# Fitting an antibody to a DUF3846 domain-containing protein

The site on this Micromonospora DUF3846 domain-containing protein mixes greasy tryptophans and methionines with acidic and basic side chains. An antibody must cover the nonpolar surface while compensating any polar groups it takes out of water. All structures and binding outcomes here are computed predictions, not assay measurements.

Target: MSGYVVVDVDGTLTHHPATPTSDLIREAVGNWWAMVHLPSGLMGWVDDDGHIKALDYNVVGSVLLMALGAGHMPYAGPVVITGWHPAVEIVELDADREHVVKAVHARVCAALACSAGGDEFADAVRETAALVRSAPRPTITVAVPGGEPS

Starting antibody: VH: QVQLVQSGAEVKKPGASVKVSCRASGYGFNDLDASWVRQAPGQGLEWMGWIFESLRKTDYSQKLQGRVTMTTDTSTNTVYMELRTLQSDDTAVYYCARVRVLFRKDGIYYRIEVWGQGTTVTVSS VL: DVVMTQSPLSLPVTLGQPASISCRSSQSLSDDDGEALLNWFQQGPGQSPRRLIYKVSIRASGVPDRFSGSGSGTDFTLKISRVEAEDVGVYYCMQTSKSPSTFGGGTKVEIK

Modelled complex:
Amino acid sequence: MSGYVVVDVDGTLTHHPATPTSDLIREAVGNWWAMVHLPSGLMGWVDDDGHIKALDYNVVGSVLLMALGAGHMPYAGPVVITGWHPAVEIVELDADREHVVKAVHARVCAALACSAGGDEFADAVRETAALVRSAPRPTITVAVPGGEPS
Amino acid sequence: QVQLVQSGAEVKKPGASVKVSCRASGYGFNDLDASWVRQAPGQGLEWMGWIFESLRKTDYSQKLQGRVTMTTDTSTNTVYMELRTLQSDDTAVYYCARVRVLFRKDGIYYRIEVWGQGTTVTVSS
Amino acid sequence: DVVMTQSPLSLPVTLGQPASISCRSSQSLSDDDGEALLNWFQQGPGQSPRRLIYKVSIRASGVPDRFSGSGSGTDFTLKISRVEAEDVGVYYCMQTSKSPSTFGGGTKVEIK
Repeated sequence: MSGYVVVDVDGTLTHHPATPTSDLIREAVGNWWAMVHLPSGLMGWVDDDGHIKALDYNVVGSVLLMALGAGHMPYAGPVVITGWHPAVEIVELDADREHVVKAVHARVCAALACSAGGDEFADAVRETAALVRSAPRPTITVAVPGGEPS
Repeated sequence: QVQLVQSGAEVKKPGASVKVSCRASGYGFNDLDASWVRQAPGQGLEWMGWIFESLRKTDYSQKLQGRVTMTTDTSTNTVYMELRTLQSDDTAVYYCARVRVLFRKDGIYYRIEVWGQGTTVTVSS
Repeated sequence: DVVMTQSPLSLPVTLGQPASISCRSSQSLSDDDGEALLNWFQQGPGQSPRRLIYKVSIRASGVPDRFSGSGSGTDFTLKISRVEAEDVGVYYCMQTSKSPSTFGGGTKVEIK
């Protein structure tokens, strides 16, 4: 099976068996797609405007991305994961990569369902999730007519 | 927080080459996407090109095409810019800048997020 | 290539007073959705540039509230609501909407 996955802010993973077209990615993450670099023929995508839109940090999505090799930082809003090839760019997840993403997501969710126990991976997941939950939010400031910026 | 540290100042003769390094460090950093910008004495900023290591793509300004090469070394988190066949009007401060690569439905874009401290290159005979 | 024209070239200002810098492009920077990649940088004396505004109007982290950006199409403006001593330097607009990327010629802000 091929396609792409979306991890919503509540942590739910949905697999889409369709080719990840520009319209489908735009529907999931918005007009500007920030790349989240992943090894092994994967790529993550998030809304570049996530902070401006005050999107919630995606705890499960952030831990999943970091476990797959992304930079250690909080990611906001829906997380999209596709395949990646340098010559073609965005491609479908092949069956092996889809399996890996789903398996890591399941381990992340299992670790977060318990306050303790498991292995070193589960401990790292809980520690990372706590850091994401406590990460500061940028202040949103825009000029408004007749008012001060906030 | 990403920081960029560039190699030190260089003095070169016309016809020589220079290779400026730009080392990235900091928490959350995992790519080497960069642009290079130069500034001749008393002049404005001039875009030289970019290297998107994450996409294995480069783009160079037409003025510099054929004389400039941008490369990366992921083992040292370093971006390089090499300018060959130096002329006196290549005297400038050379800046590396970390970029964020962006996608839209119609193409690939970027913005500069962080600037290096600059490297002065002086070309004199 | 998109030519970016800034005005004024030199802007002497009094401390505490507002300042306004114009940046005009030779082509529309707006895409089909009306969005533009127009950025503003400030370069203090003897310093490297620093980011102020991206996507026309979004203030970068750590940039004071007195800076704001606006505009669309071919006309863009950077405003400083109350100029402070550290605001001196040269301000550049830059577009990354079209290839190749281009900078404006700069606007020198200085305290009179």

Numbering is sequential along each chain. Antibody residues are marked VH or VL, and unmarked residues belong to the target. Each step is compared with the baseline, the best design so far.

## Step 1: VH R56E/F103M and VL I58N

VH Arg56 touches Pro86, and VL Ile58 touches Ile52. VH Phe103, in CDR-H3, pairs backbones with Trp33 and lies against Trp33, Met35, Trp45 and Trp84.

The mutations are predicted to strengthen binding and become the baseline. VH Glu56 and VL Asn58 keep their predecessors' partners. VH Met103 retains Trp33 and Trp45 but trades Met35 and Trp84 for Ile90, while VH Val101 gains a backbone hydrogen bond with Met35. Closer backbone pairing may help, though no single mutation can take credit.

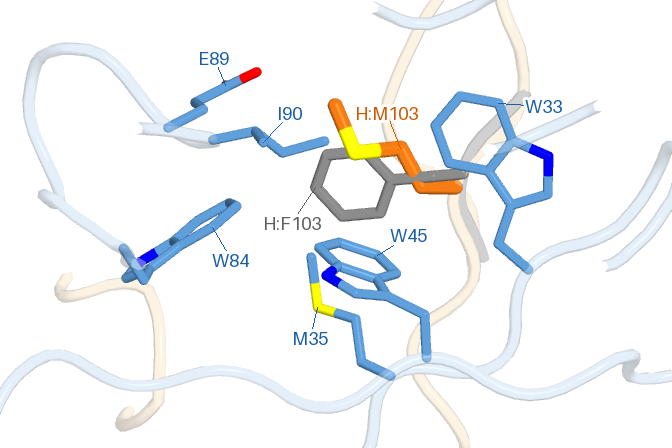
VH F103M among Trp33, Met35, Trp45, Trp84, Glu89 and Ile90, with the old side chain gray, the new orange and the target blue. Each close-up shows one of several predicted models, with close polar atoms joined by dashes; the discussion ignores those that don't recur across predictions.

## Step 2: VH D31G/R104S

VH Asp31 rests against His37, and VH Arg104 against Trp32.

Predicted binding weakens, so the baseline stays. VH Ser104 still meets Trp32, but VH Gly31 only grazes His37. The smaller residues probably cover these rings less well.

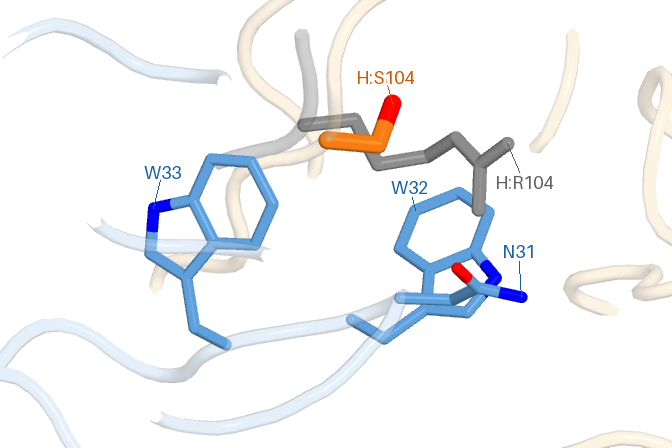
VH R104S beside Asn31, Trp32 and Trp33.

## Step 3: VH K57R/D106N

VH Lys57 forms a salt bridge with Glu89, while VH Asp106 has no consistent partner.

This pair is predicted to strengthen binding and is carried forward. VH Arg57 keeps the bridge, and VH Asn106 remains unengaged. The VH Ser54 backbone gains a hydrogen bond to Trp84. Arginine's broad guanidinium may suit the carboxylate better, although removing a negative charge could also contribute.

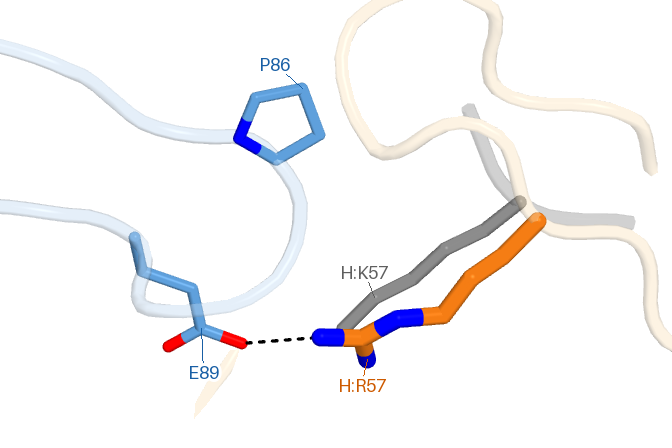
VH K57R near Pro86 and Glu89.

## Step 4: VH F29Q/R104A and VL R59I

VH Phe29 makes no lasting target contact. VH Arg104 touches Trp32 and hydrogen-bonds to the Asn31 backbone, and VL Arg59 bonds to the Thr141 backbone.

The variant is predicted to weaken binding greatly and is dropped. VH Ala104 and VL Ile59 still touch Trp32 and Thr141, respectively, but both hydrogen bonds disappear, a plausible cost. VH Gln29 merely brushes Gly71.

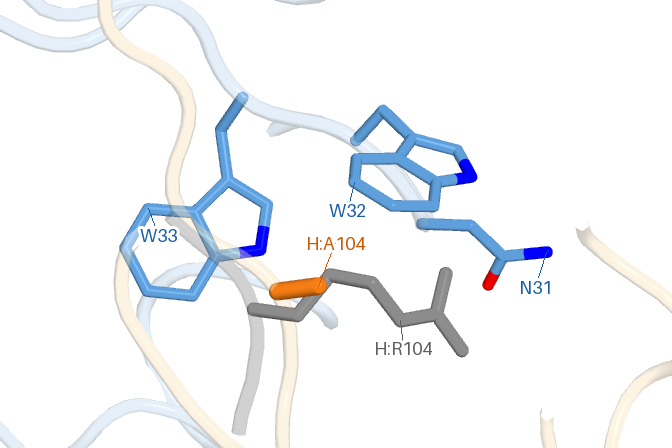
VH R104A beside Asn31, Trp32 and Trp33.

## Step 5: VH E56R/M103F

Both positions revert to their starting residues. VH Glu56 touches Pro86, and VH Met103 contacts Trp33, Trp45, Trp84 and Ile90.

Modelled binding is much weaker, and the baseline holds. VH Arg56 keeps Pro86, while VH Phe103 exchanges Ile90 for Met35. The VH Val101 backbone bond to Met35 vanishes, as does the bridge from VL Asp33 to Arg26. These indirect losses may explain the drop, but either reversion could be responsible.

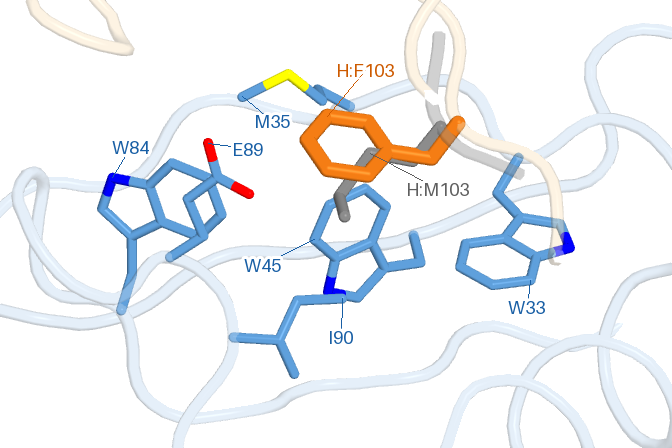
VH M103F among Trp33, Met35, Trp45, Trp84, Glu89 and Ile90.

## Step 6: VH G28N/L102Q

VH Gly28 shares a backbone hydrogen bond with His72. VH Leu102 nestles against Trp32, Ala34 and Asp48.

The pair is predicted to weaken binding sharply and is discarded. No reliable pose emerges, so the new contacts are unknown. A polar amide may fit leucine's largely nonpolar niche poorly, or the loop may need glycine's flexibility.

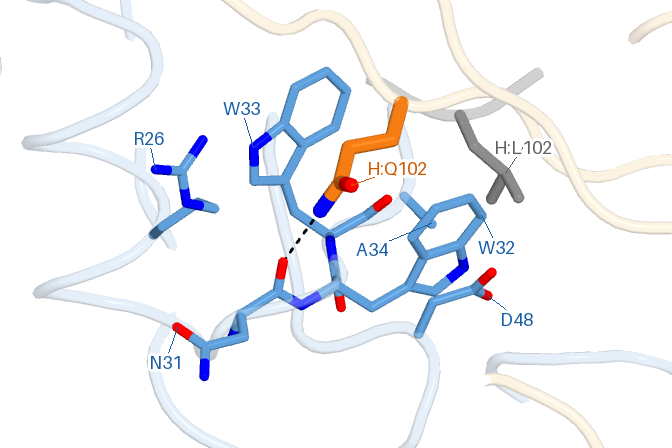
VH L102Q near Arg26, Asn31, Trp32, Trp33, Ala34 and Asp48.

## Step 7: VH N30K and VL D33N/N58E

VH Asn30 hydrogen-bonds to the Gly69 backbone, VL Asp33 bridges to Arg26, and VL Asn58 touches Ile52.

Predicted binding falls steeply, leaving the baseline unchanged. VH Lys30 lies on Ala70 and Gly71 without the hydrogen bond, neutral VL Asn33 bonds to Asn31 instead, and VL Glu58 keeps Ile52. Losing the ion pair and some His37 contacts probably outweighs the gains.

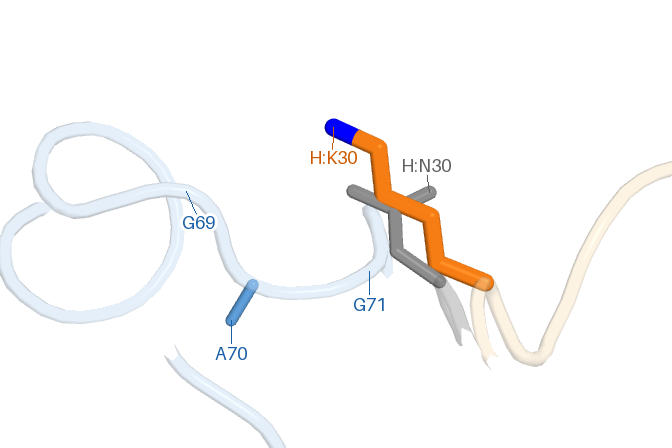
VH N30K beside Gly69, Ala70 and Gly71.

## Step 8: VH I108N and VL E35R

VH Ile108 leans on Glu89. VL Glu35 both touches and hydrogen-bonds to Trp32.

These mutations are predicted to weaken binding considerably and are not kept. VH Asn108 bonds to Glu89 and VL Arg35 bridges to Asp49, but the hydrogen bond to Trp32 goes, along with VH Arg104's hold on Asn31. New polar pairs must compete with water and may not repay such losses.

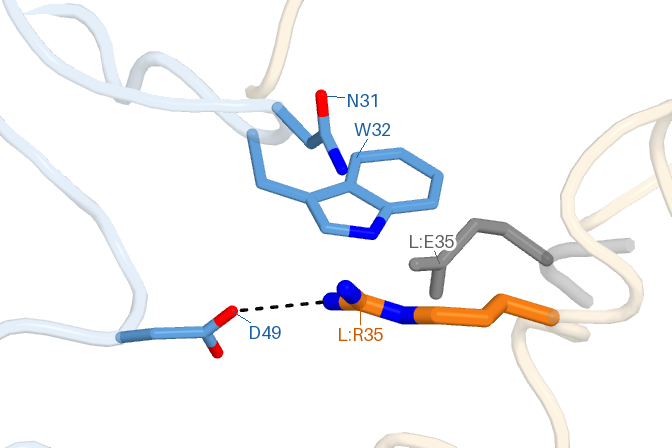
VL E35R near Asn31, Trp32 and Asp49.

## Step 9: VL S57P/N58D

In CDR-L2, VL Ser57 has no regular partner, and VL Asn58 sits against Ile52.

Computed binding is far weaker, so both are rejected. The pose is too uncertain to supply an explanation. Proline might distort the loop, or aspartate might be repelled by the acidic patch around Asp49.

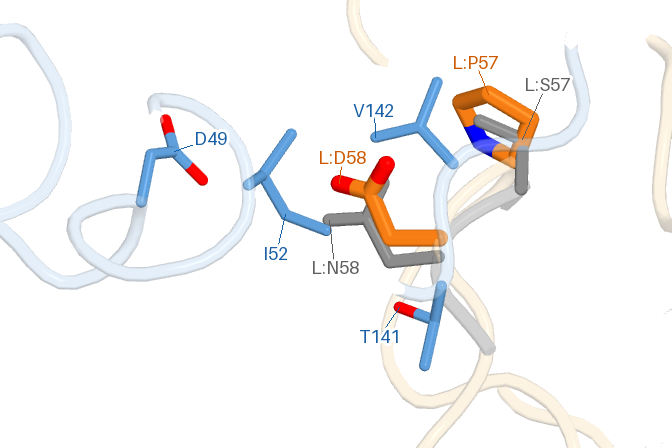
VL S57P/N58D laid onto the baseline's pose, near Asp49, Ile52, Thr141 and Val142.

## Step 10: VH S54A/K105G

VH Ser54 bonds to Trp84 through its backbone. VH Lys105 lies close to the similarly charged Arg26.

The changes are predicted to strengthen binding, giving a new baseline. VH Ala54 preserves the bond, which needs no hydroxyl, and VH Gly105 lightly touches Ser22 and Trp33. Relief of repulsion and a less polar side chain near Trp84 could each help.

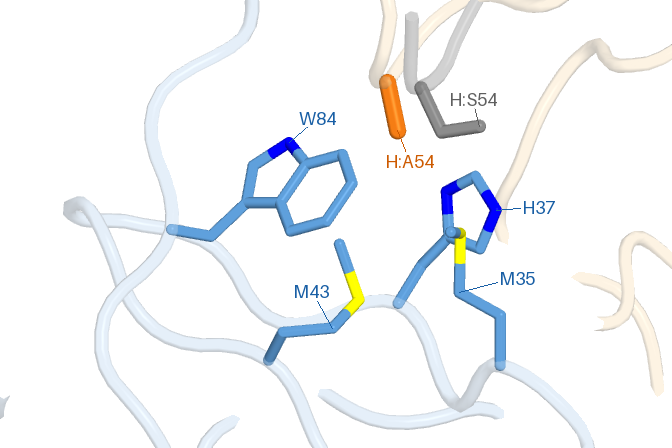
VH S54A among Met35, His37, Met43 and Trp84.

## Step 11: VH M103P/G105D

VH Met103 pairs backbones with Trp33 and contacts Trp45 and Ile90. VH Gly105 skims Ser22 and Trp33.

Binding is expected to weaken greatly, and the baseline remains. The antibody shifts, and VH Asp105 bonds to Ser22 and bridges to Arg26, but also approaches the acidic Asp23. VH Pro103 loses the backbone bond with Trp33, probably a major cost, since proline has no amide hydrogen to donate.

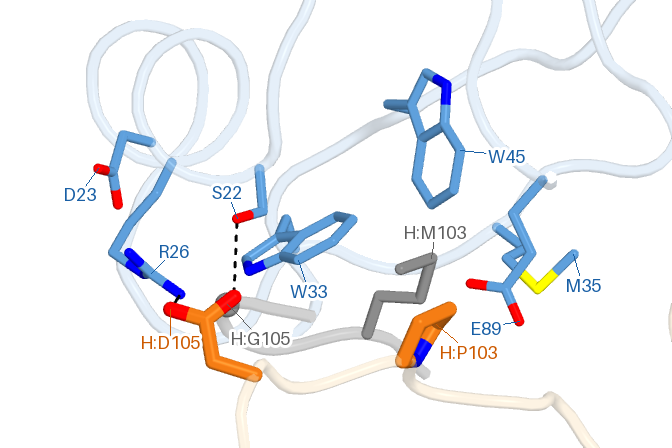
VH M103P/G105D near Ser22, Asp23, Arg26, Trp33, Met35, Trp45 and Glu89.

## Step 12: VH Y109D/R111Y

VH Tyr109 lies against Trp32, and VH Arg111 forms a salt bridge with Asp48.

The pair is predicted to weaken binding severely and is set aside. VH Asp109 loses touch with the target, while VH Tyr111 offers Asp48 a neutral hydrogen bond. VL Glu35 also loses its bond to Trp32. Reduced aromatic packing and lost charge pairing probably both matter.

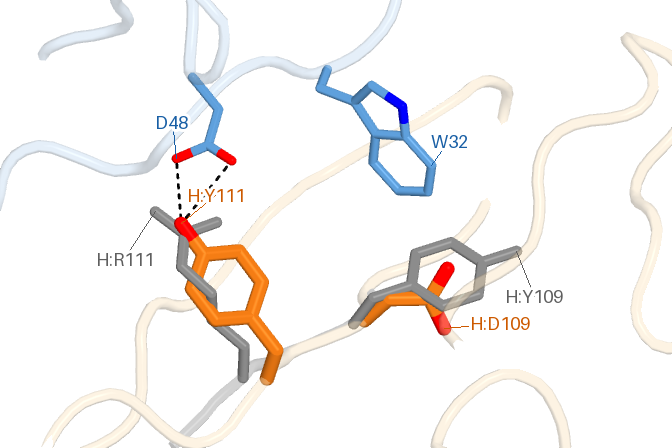
VH Y109D/R111Y beside Trp32 and Asp48.

## Step 13: VH A54S/R111N

The VH Ala54 backbone bonds to Trp84, and VH Arg111 pairs with Asp48.

Predicted binding again drops a long way, so the baseline stands. VH Ser54 touches His37 and loses the Trp84 bond, while VH Asn111 scarcely reaches Asp48. Serine was present in earlier baselines, making the missing salt bridge the likelier main cause.

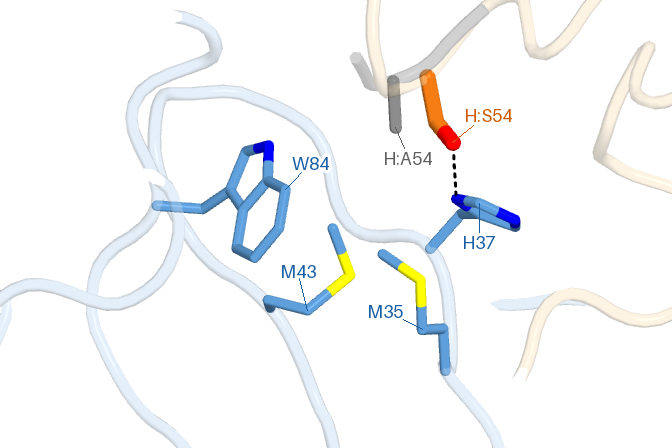
VH A54S among Met35, His37, Met43 and Trp84.

## Step 14: VH R104P/R111L and VL N58A

VH Arg104 engages Asn31 and Trp32, VH Arg111 bridges to Asp48, and VL Asn58 touches Ile52.

Together the mutations are predicted to weaken binding drastically, and none is retained. Without a dependable pose, the cause is uncertain. Leucine cannot balance Asp48's charge, and proline may bend CDR-H3 unfavorably.

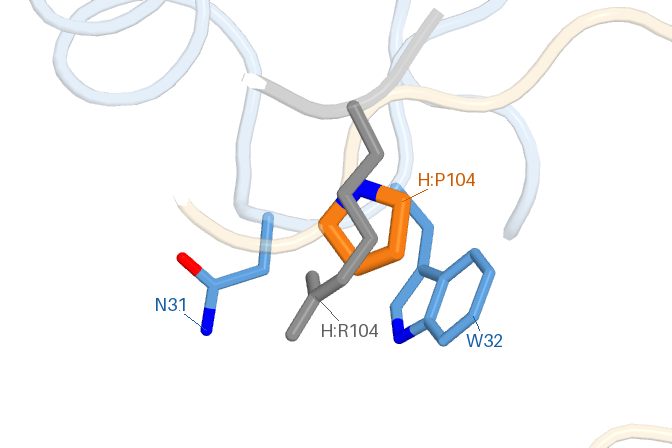
VH R104P beside Asn31 and Trp32.

## Step 15: VH A54G/G105R

VH Ala54 holds its backbone bond to Trp84, and VH Gly105 brushes Ser22 and Trp33.

This variant is predicted to weaken binding and is not adopted. VH Gly54 only grazes His37 and Trp84, and VH Arg105 brings positive charge near Arg26. A looser CDR-H2, repulsion or both may offset the added packing that appears around Met35.

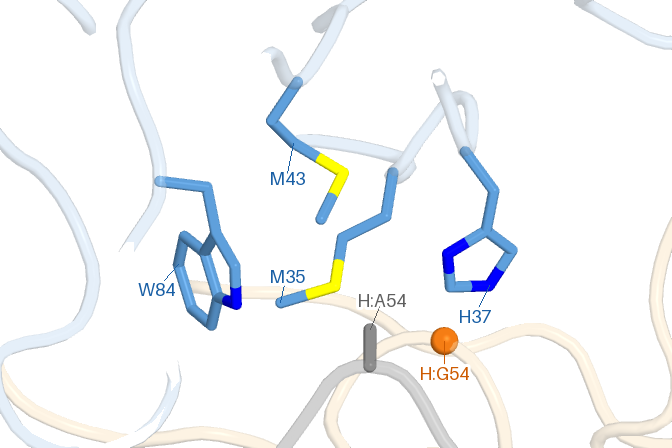
VH A54G among Met35, His37, Met43 and Trp84.

## Step 16: VH M103F/G105K/N106D

Three starting residues return. VH Met103 contacts Trp33, Trp45 and Ile90, VH Gly105 skims Ser22 and Trp33, and VH Asn106 skims Ser22 and Glu89.

Predicted binding is essentially unchanged, and the baseline is kept. VH Phe103 preserves the backbone bond and adds Met35, Trp84 and Glu89 to methionine's partners. VH Lys105 sits near Arg26, and VH Asp106 makes no stable contact. Broader packing may balance the repulsion. Phenylalanine is evidently tolerated here, so its cost in step 5, if any, depends on context.

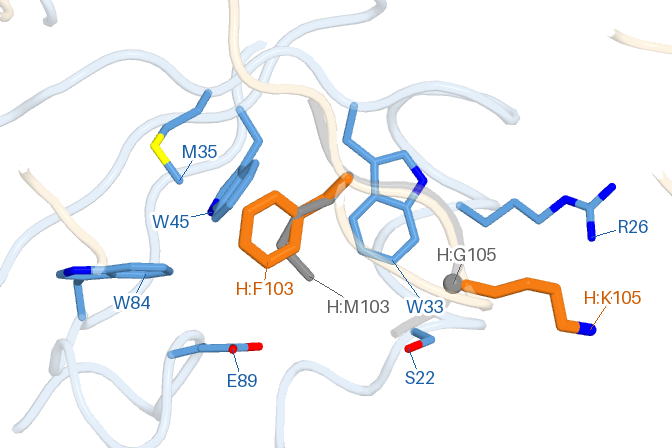
VH M103F/G105K near Ser22, Arg26, Trp33, Met35, Trp45, Trp84 and Glu89.

## What this target wants

The best design comes from step 10 and carries VH S54A/R56E/K57R/F103M/K105G/D106N and VL I58N. It has a confidently modelled interface and is predicted to bind far more strongly than the starting antibody.

Final antibody: VH: QVQLVQSGAEVKKPGASVKVSCRASGYGFNDLDASWVRQAPGQGLEWMGWIFEALERTDYSQKLQGRVTMTTDTSTNTVYMELRTLQSDDTAVYYCARVRVLMRGNGIYYRIEVWGQGTTVTVSS VL: DVVMTQSPLSLPVTLGQPASISCRSSQSLSDDDGEALLNWFQQGPGQSPRRLIYKVSNRASGVPDRFSGSGSGTDFTLKISRVEAEDVGVYYCMQTSKSPSTFGGGTKVEIK

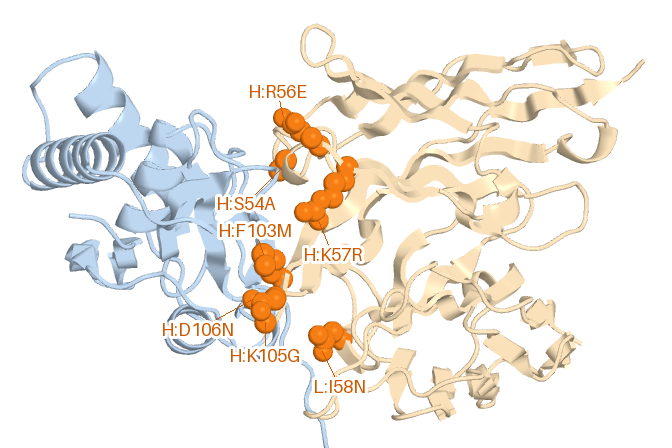
The final complex, with the target pale blue, the antibody pale orange and side chains that differ from the start as orange spheres.

The predictions favor a CDR-H3 that pairs its backbone with the target's strand, VH Val101 with Met35 and VH position 103 with Trp33. That position suits a large hydrophobic side chain, methionine or, in some contexts, phenylalanine. Trp32 is best surrounded by VH Leu102, Arg104 and Tyr109, with a hydrogen bond from VL Glu35.

Around this core, the favored designs match charges: VH Arg111 with Asp48, VH Arg57 with Glu89, VL Asp33 with Arg26, and the untested VL Lys55 with Asp48 and Asp49. They also keep hydrogen bonds from VH Asn30 and VL Arg59, and pair small residues at VH Ala54 and Gly105 with the Trp84 and Arg26 regions, respectively.

The predictions discourage proline at the tested loop positions, shortening VH Arg104, neutralizing salt bridges, and trading established packing for new polar contacts. Because every step combines mutations, these preferences for individual positions remain inferences.